Scientist: The target is phosphoinositide-3-kinase regulatory subunit 4 from Fluviicola, possibly a single domain of it: MTTHIQTIYTEDKTPFADTVNSWLEGLGFHVLPFQENDELTEKIDAVVIFHDNHNFDKRTAELRDLFEIHQAPIHKIDLSGTMNVALSHLSLFFDRTKCKDVLFIGSEGIKDHPKMDFFKEKWNL

The starting nanobody, numbered sequentially along its chain, is: QVQLQESGGGLVQAGGSLRLSCAASGRTFSTLTMGWFRQAPGKEREFVATVRFSVDIPVYADFVKGRFTLSRDNAKNMVYLQMNSLKPEDTAVYYCGALVSLDGGHIFGAKRYWGQGTQVTVSS

Predicted starting complex, target first:
């Protein structure tokens, strides 16, 4: 199956973005910074949230709540679980929603989580 | 098993151009993404340009700044990197990379393959 994703947005100037941007670009996704404004909030048609065992920092929870109000589908990836399963579920989420413009969010607290090495390995997995 | 064959590297003066080619061959497979990475001595491999075959819109690293163009020939399972306005800091081994699906097209589960690399040397 082929995803319909055209653009992935990540939060501007965050350690999470620094980690995942090169992984996503190496997979071939176009990645742009998310700066909160009405136009871009309306354009985002799905949200993916990375967390460790449901621990969200305040900024991540605020963004989650914002997009819930805008009725965007939200998928959560729990770094305490199995990454292969989580990524398989992510693929199903994209296929179901047929999203084109996706926001990826991760809290400050997960930047050094051992499973973030999965994304830092880039293509060498 | 998938094999990637790079060609087109060499020695060129600053301001010059090179065209790299990469062909994917092997058993039946679905290529999801192809592209180019580079590694200078003592540095980690870094992303240069990739393209997802489903979208066919290339993505470039910021340092490319319009100097390189990635294109492909889907009929031959090939990608090309046209490198213009080359600078000495572009000197590196350039690796072709591919993401190949064995199970029906999900990019996050695709297997990664690398070519042997081709040396690009840009003299000042």
């Amino acid at each position: 199956m082929t995803t319909h994703i055209q653009t992935i947005y990540t939060e501007d100037k965050t350690p999470f973005a620094d980690t995942v941007n090169s992984w996503l670009e190496g997979l071939g996704f176009h990645v742009l910074p998310f700066q909160e404004n009405d136009e871009l909030t309306e354009k985002i048609d799905a949200v993916v949230i990375f967390h460790d065992n449901h621990n969200f920092d305040k900024r991540t929870a605020e963004l989650r709540d914002l997009f819930e109000i805008h009725q965007a589908p939200i998928h959560k990836i729990d770094l305490s679980g199995t990454m292969n399963v989580a990524l398989s579920h992510l693929s199903l989420f994209f296929d179901r929603t047929k999203c084109k413009d996706v926001l990826f969010i991760g809290s400050e607290g997960i930047k050094d989580h051992p499973k973030m090495d999965f994304f830092k390995e880039k293509w060498n997995l | 098993q998938v094999q990637l064959q790079e060609s087109g590297g060499g020695l060129v003066q600053a301001g010059g151009s090179l065209r790299l080619s990469c062909a994917a061959s092997g058993r039946t497979f679905s290529t999801l993404t192809m592209g180019w990475f580079r590694q200078a001595p003592g540095k980690e491999r870094e992303f240069v340009a990739t393209v997802r075959f489903s979208v066919d819109i290339p993505v470039y690293a910021d340092f490319v700044k319009g100097r390189f163009t990635l294109s492909r020939d889907n009929a031959k399972n090939m990608v090309y990197l046209q490198m213009n306005s080359l600078k000495p800091e572009d000197t590196a081994v350039y690796y072709c990379g591919a993401l190949v699906s064995l199970d029906g097209g999900h990019i996050f589960g695709a297997k990664r393959y690398w070519g042997q690399g081709t040396q690009v040397t840009v003299s000042s």

All structures and binding outcomes here are computed predictions, with no assay behind them.

Would ordering S54E, G109L and R112Y together give me a better binder?

Colleague: Yes, it is predicted to be better. In the binder's CDR3, Gly109 has no steady contact, whereas Leu109 packs against target Leu87 and Ser88. Tyr112 keeps arginine's contact with target Trp123, and also rests on target Gly26 and hydrogen-bonds to its backbone. In CDR2, Glu54 touches target Thr3 instead of Thr2. Binder His106 loses its contact with target Met1 and its hydrogen bond to Asp95. The added packing plausibly outweighs that, though no single substitution can take the credit. This candidate becomes the parent sequence.

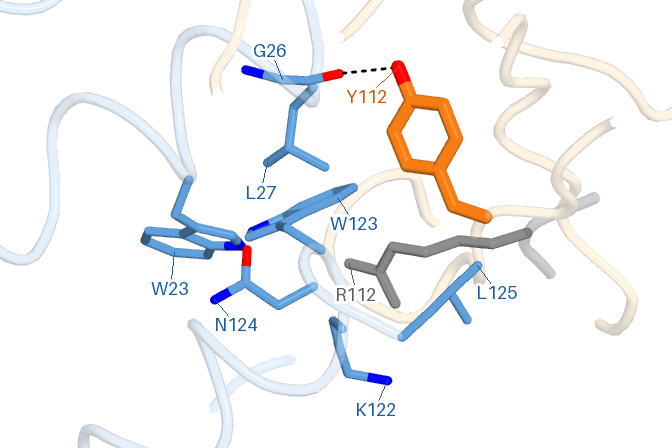
R112Y near target Gly26 and Trp123, with the old side chain gray, the new one orange and target residues blue. These views use one predicted model apiece and draw its polar contacts as dashes; the discussion ignores those that don't recur across predictions.

Scientist: Is L99M an upgrade or a downgrade?

Colleague: A large predicted downgrade. Leu99, in CDR3, sits against target Leu27, and with methionine no reliable complex emerges. Both are hydrophobic, so the compact, branched shape of leucine probably matters. We keep the parent sequence.

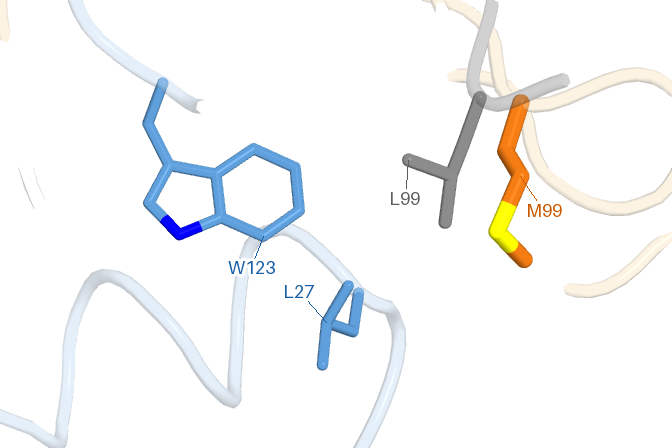
L99M laid onto the parent's pose, beside target Leu27 and Trp123.

Scientist: With I107L, would the complex be more or less stable?

Colleague: Much less stable, by prediction. Ile107, also in CDR3, lies against target Leu27 and Phe29, while the leucine candidate has no dependable placement. The two side chains are the same size but branch at different carbons, which suggests a demanding fit or a role in shaping the loop.

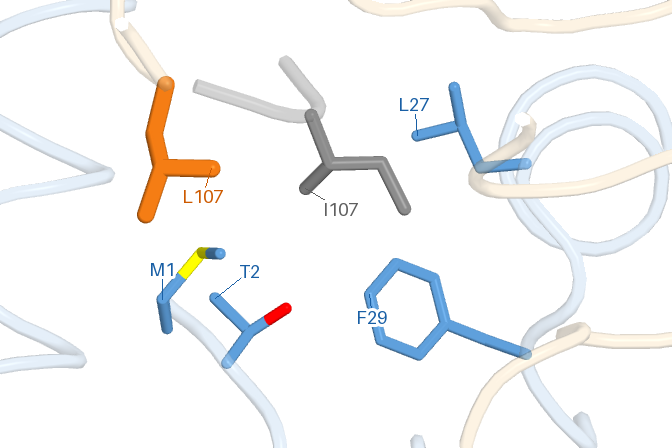
I107L laid onto the parent's pose, near target Leu27 and Phe29.

Scientist: How does T50Q change binding?

Colleague: It is expected to erode binding severely. Thr50, in CDR2, hydrogen-bonds to the backbone of target Glu25 and nestles against Gly26. Glutamine can form hydrogen bonds too, but may be too long for so close an approach. The candidate's position on the target is left uncertain.

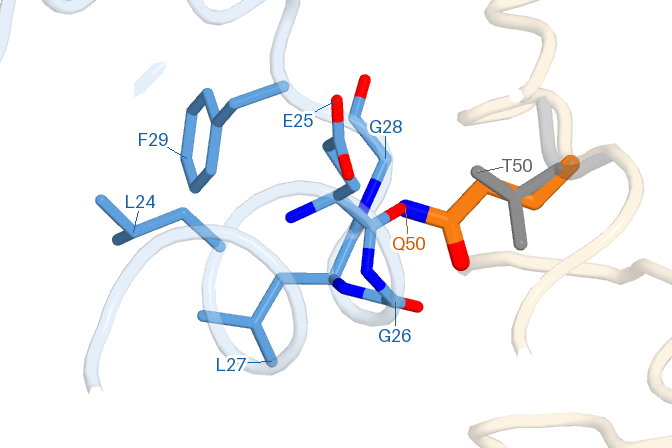
T50Q laid onto the parent's pose, near target Glu25 and Gly26.

Scientist: Is Y112Q an improvement on the parent sequence?

Colleague: No, it is predicted to be a big step backward, with no trustworthy binding arrangement. Tyrosine offers a broad ring to target Gly26 and Trp123, plus a hydroxyl for the Gly26 backbone. Glutamine retains a polar tip but lacks the ring, so polarity alone seems insufficient.

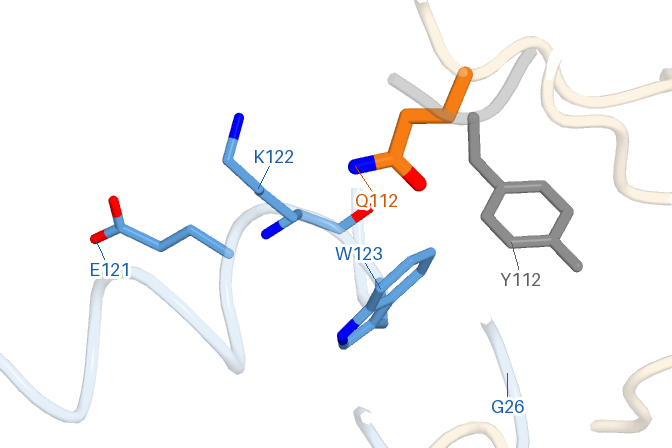
Y112Q laid onto the parent's pose, near target Gly26 and Trp123.

Scientist: Would combining V55R, F108H and Y112L give me a better binder?

Colleague: No, a far worse one in the prediction. In the parent sequence, CDR3's Phe108 sits among target Trp23, Leu27, Phe29, Leu90 and Phe94, a hydrophobic cluster that should suit polar histidine poorly. The candidate docks elsewhere: His108 only grazes target Asp38, and Leu112 trades Gly26 and Trp123 for target Leu66 and Ile69. Position 55, in CDR2, has no steady contact either way. The CDR3 changes are the likelier causes, but their effects cannot be separated.

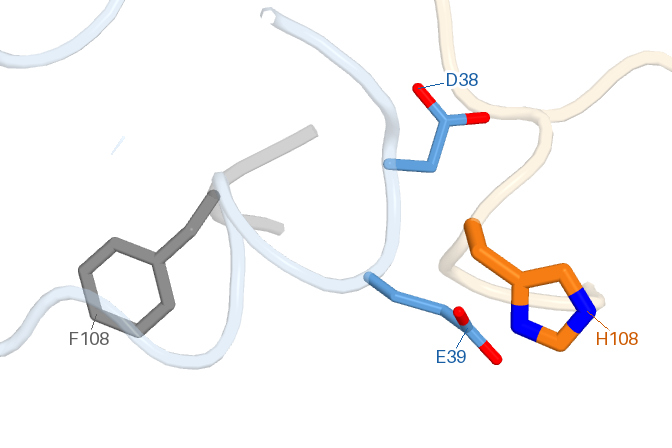
F108H near target Asp38 and Glu39, with the old binder laid onto the new pose.

Scientist: Is P58V an upgrade or a downgrade?

Colleague: A steep downgrade, as modelled. Pro58, in CDR2, only brushes target His30, yet with valine the binder docks differently and Val58 just reaches target Gln71. So light a contact cannot explain the loss. Proline's ring restricts the backbone and may hold its neighbors in place.

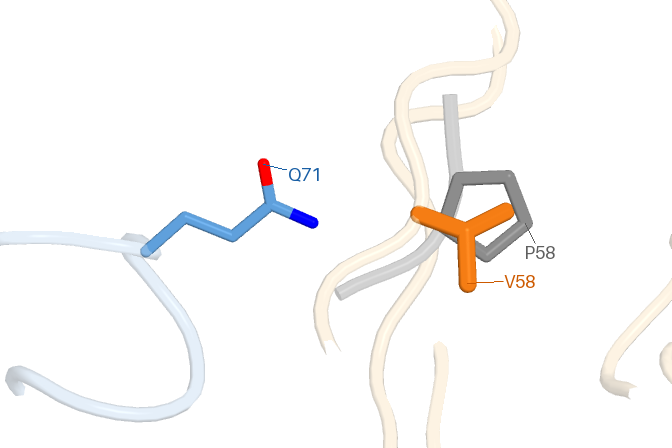
P58V near target Gln71, with the old binder laid onto the new pose.

Scientist: With P58L and I107V together, is the complex more or less stable?

Colleague: It is predicted to be less stable. The binder again changes orientation, and neither new residue has a steady contact. Valine keeps isoleucine's branching but is a carbon smaller, and the packing on target Leu27 and Phe29 is gone. Losing the proline could also be responsible. The parent sequence stands.

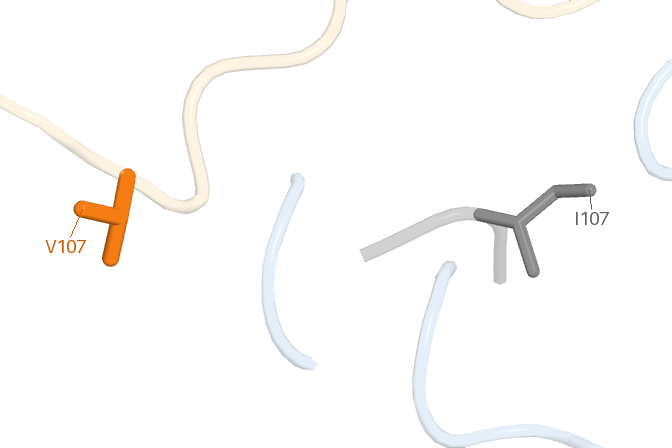
I107V, with the old binder laid onto the new pose and no target residue close enough to draw.

Scientist: What do T33V and G105L together do to binding?

Colleague: They are predicted to boost it. Val33, in CDR1, gives up threonine's hydrogen bond to the backbone of target Leu27 but still packs against that residue, with a similar shape and a wholly nonpolar side chain. In CDR3, Leu105 rests on target Met1, which glycine hardly reaches. Binder His106 regains its hydrogen bond to target Asp95, and binder Phe108 picks up target Leu24. Better hydrophobic packing may explain the pair's gain, and both enter the parent sequence.

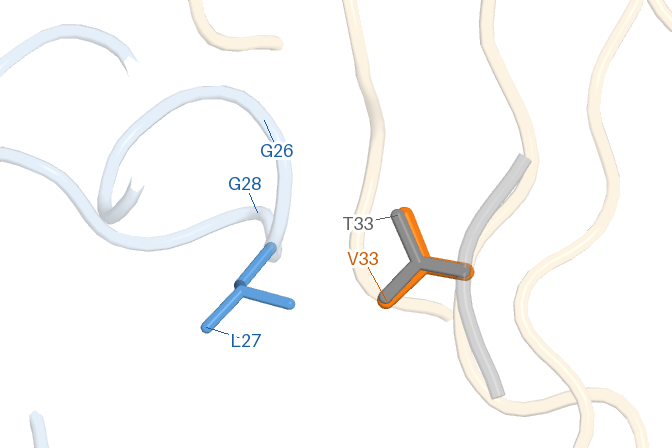
T33V beside target Gly26, Leu27 and Gly28.

Scientist: Is F53L an improvement?

Colleague: Yes, a predicted improvement, and it is carried forward. Neither side chain at this CDR2 position touches the target steadily. Binder Glu54 even loses a contact with target Thr2, and binder Trp114 one with target Leu125, so the contacts do not account for the gain.

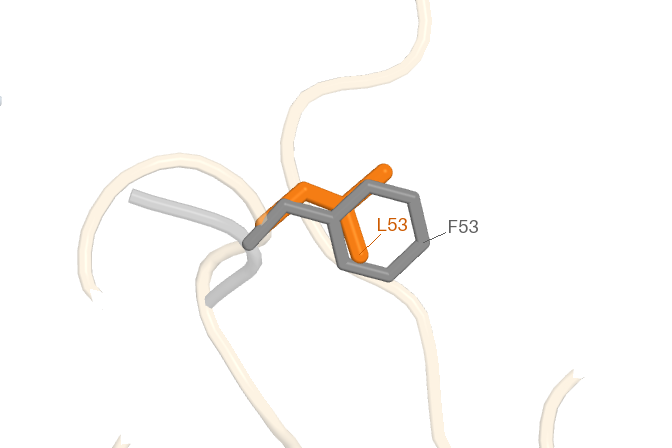
F53L, with no target residue close enough to draw.

Scientist: Would ordering A110G give me a better binder?

Colleague: No, it is expected to be worse. Ala110, in CDR3, hydrogen-bonds through its backbone to target Trp123, while Gly110 merely skims target Leu125. Other contacts reshuffle: binder Phe108 swaps target Leu24 for Leu87, for example, and binder His106 loses its bond to target Asp95. Glycine has the same backbone atoms, so its extra flexibility may be loosening the loop. Alanine stays.

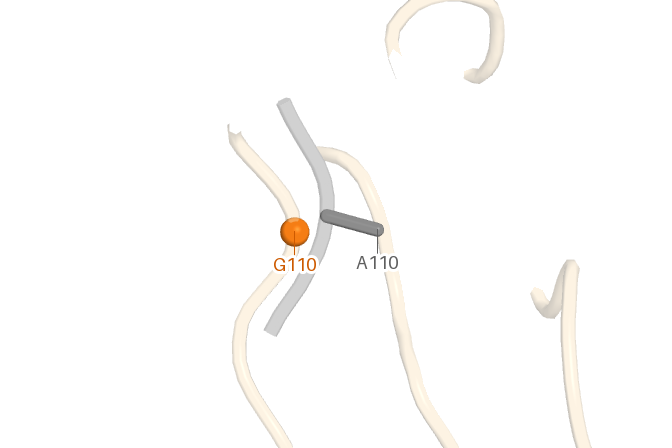
A110G, with no target residue close enough to draw.

Scientist: Is the combination of V33I, I57P and L99I an upgrade or a downgrade?

Colleague: A major computed downgrade, without a credible docking position. Binder Val33 and Leu99 both press on target Leu27, and enlarging one while reshaping the other could spoil that fit. In CDR2, Ile57 lies against target His30, and proline there would constrain the backbone. Any of these could be to blame.

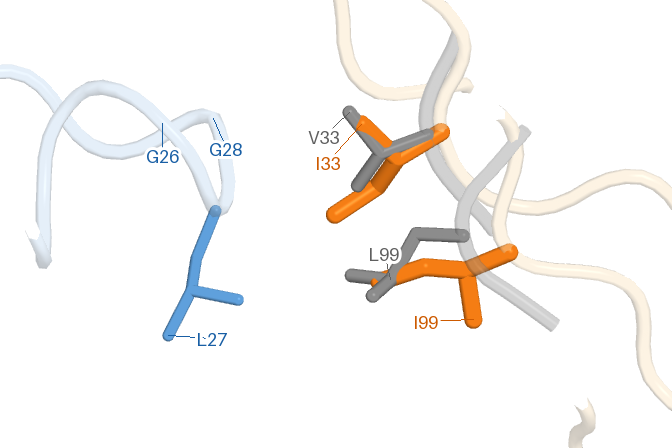
V33I and L99I laid onto the parent's pose, near target Gly26, Leu27 and Gly28.

Scientist: With R52G, would the complex be more or less stable?

Colleague: Far less stable in the prediction, which settles on no convincing arrangement. Arg52 reaches from CDR2 to hydrogen-bond with the backbones of target Ile5 and Gly28, while lying along Gly28 and Phe29. It appears to tie the target's N-terminal stretch to the central contact area, which glycine has no side chain to do.

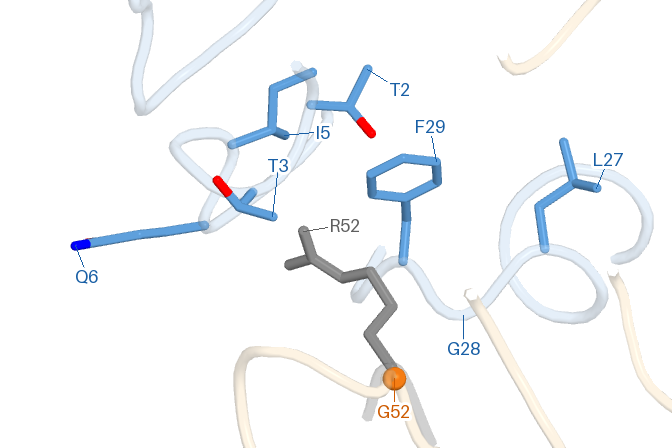
R52G laid onto the parent's pose, near target Ile5, Gly28 and Phe29.

Scientist: How does L109W change binding?

Colleague: It erodes predicted binding. Leu109 now sits against Leu87 and Ser91 on a target helix, whereas tryptophan contacts target Asn84 instead. Binder Leu105 also loses target Met1, Phe108 loses Leu24, and the framework's Phe47 loses Gly26. The large ring probably fits poorly and disturbs its surroundings, so leucine remains.

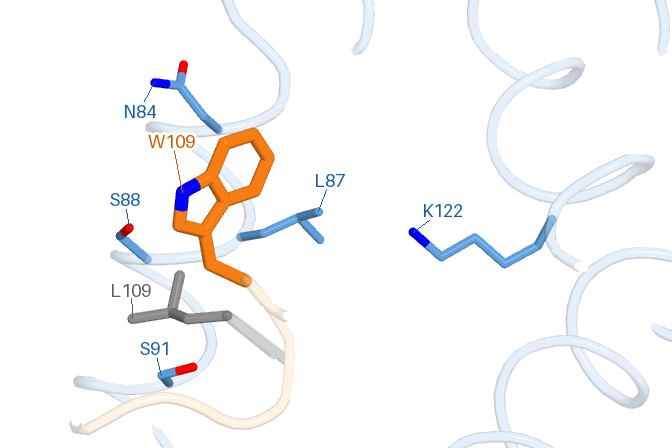
L109W near target Asn84, Leu87 and Ser91.

Scientist: Is T50S with H106V an improvement?

Colleague: No, a long step backward by prediction. Ser50 keeps the hydrogen bond to target Glu25 but, lacking threonine's methyl group, no longer packs on Gly26. Val106 cannot make histidine's hydrogen bond to target Asp95 and scarcely meets Ser91. The binder shifts, so Val33 loses target Leu27 and Arg52 loses its bonds to target Ile5 and Gly28. Either substitution could start that slippage.

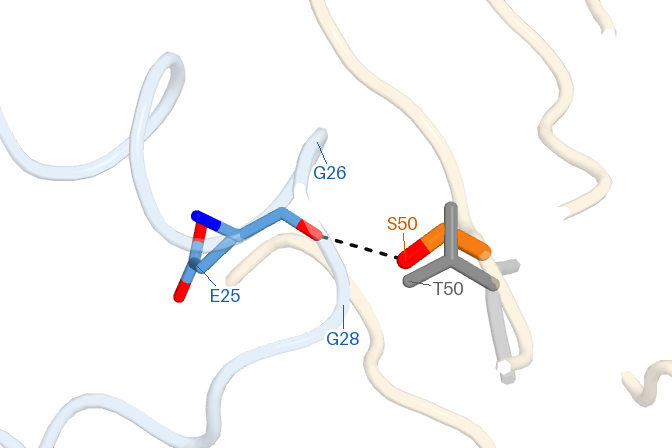
T50S beside target Glu25, Gly26 and Gly28.

Scientist: Would V33D with Y112L give me a better binder?

Colleague: No, it is predicted to be much worse. Aspartate brings a charge to the position facing hydrophobic target Leu27, and leucine removes the tyrosine that bonds to target Gly26 and now packs on Leu125. The binder relocates, with Asp33 hydrogen-bonding to target His70 and Leu112 against target Asp65 and Ile69. Both changes plausibly disfavor the original site, and the parent sequence is unchanged.

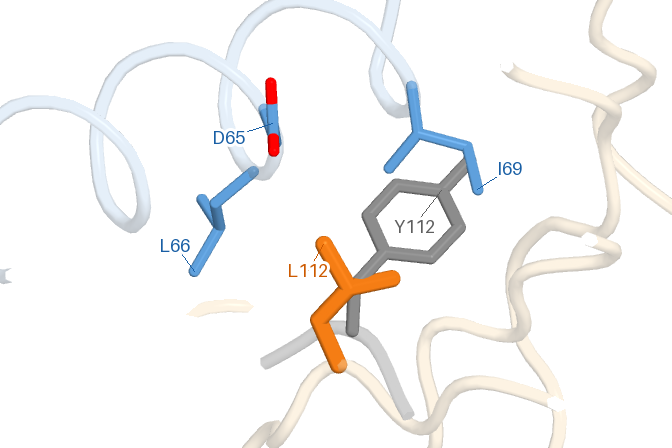
Y112L near target Asp65, Leu66 and Ile69, with the old binder laid onto the new pose.

Scientist: Is P58T an upgrade or a downgrade?

Colleague: A large downgrade in computed binding. In the current parent sequence, the backbone of Pro58 hydrogen-bonds to target His30. Threonine has no steady contact, binder Val59 loses target Glu25, and binder Phe47 loses target Gly26. Every candidate that replaces this proline fares worse, consistent with its rigidity positioning this stretch.

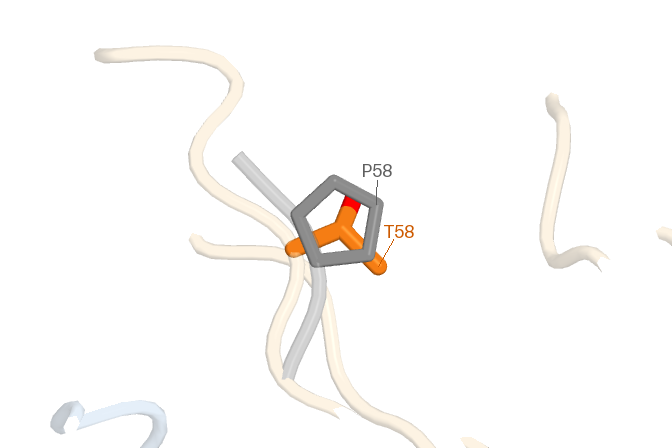
P58T, with no target residue close enough to draw.

Scientist: With L102E, would the complex be more or less stable?

Colleague: More stable, according to the prediction, so it joins the parent sequence. Neither residue at this CDR3 position has a steady target contact. However, binder Tyr112 gains packing on target Gly26 and Asn124, and framework Trp114 gains a hydrogen bond to the Asn124 backbone. Glutamate may suit a water-facing position and help the loop settle, but any such effect is indirect.

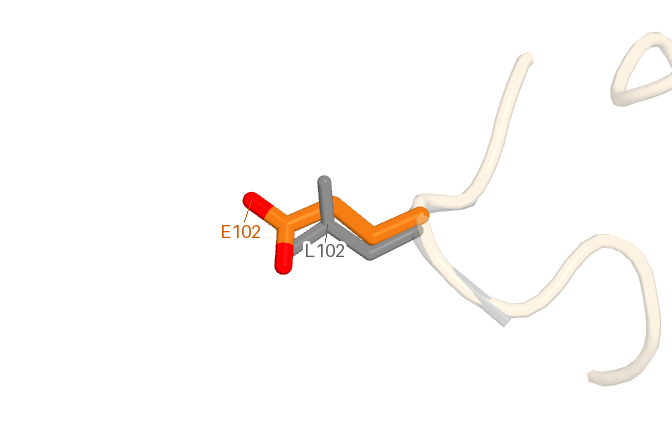
L102E, with no target residue close enough to draw.

Scientist: Which design comes out best overall?

Colleague: That one, carrying T33V, F53L, S54E, L102E, G105L, G109L and R112Y. It is predicted to bind far better than the starting design, with a confidently modelled interface. Its sequence is: QVQLQESGGGLVQAGGSLRLSCAASGRTFSTLVMGWFRQAPGKEREFVATVRLEVDIPVYADFVKGRFTLSRDNAKNMVYLQMNSLKPEDTAVYYCGALVSEDGLHIFLAKYYWGQGTQVTVSS

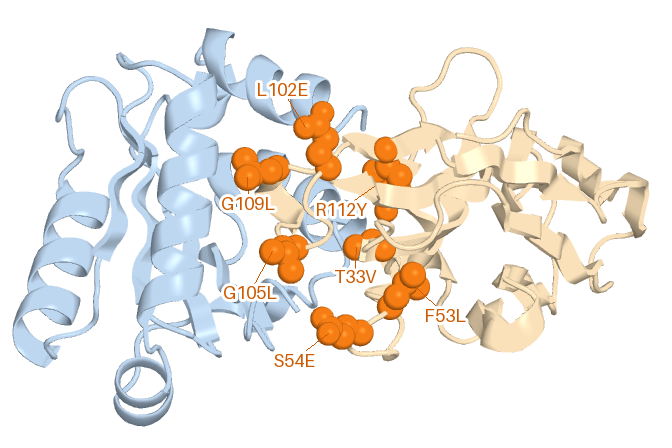
The whole final complex, with the target pale blue, the binder pale orange and side chains that differ from the start as orange spheres.

Scientist: So what does this target want from a binder?

Colleague: The predictions favor a close fit around target Glu25 to His30, where a helix runs into a loop. Binder Val33, Leu99 and Ile107 surround target Leu27 with branched hydrophobic side chains, while Phe108 fills the adjoining cluster that includes target Phe29, Leu90 and Phe94. Along the helix bearing target Leu87, Ser91 and Asp95, they favor a medium hydrophobic residue at binder position 109 and a hydrogen-bonding histidine at 106.

The target's exposed backbone is served by the binder's small Thr50, long Arg52 and aromatic Tyr112, with Tyr112 and Trp114 also engaging the target's C-terminal end. Binder Pro58 and Ala110 seem to preserve the shape that presents these contacts, and positions off the interface, such as 53 and 102, leave room for gains.

The predictions argue against charge or polarity facing the hydrophobic cluster, extra bulk at 50 or 109, and losing Arg52, Pro58 or the ring at 112. Even conservative swaps at 99 and 107 are best avoided, since shape appears to matter there as much as hydrophobicity.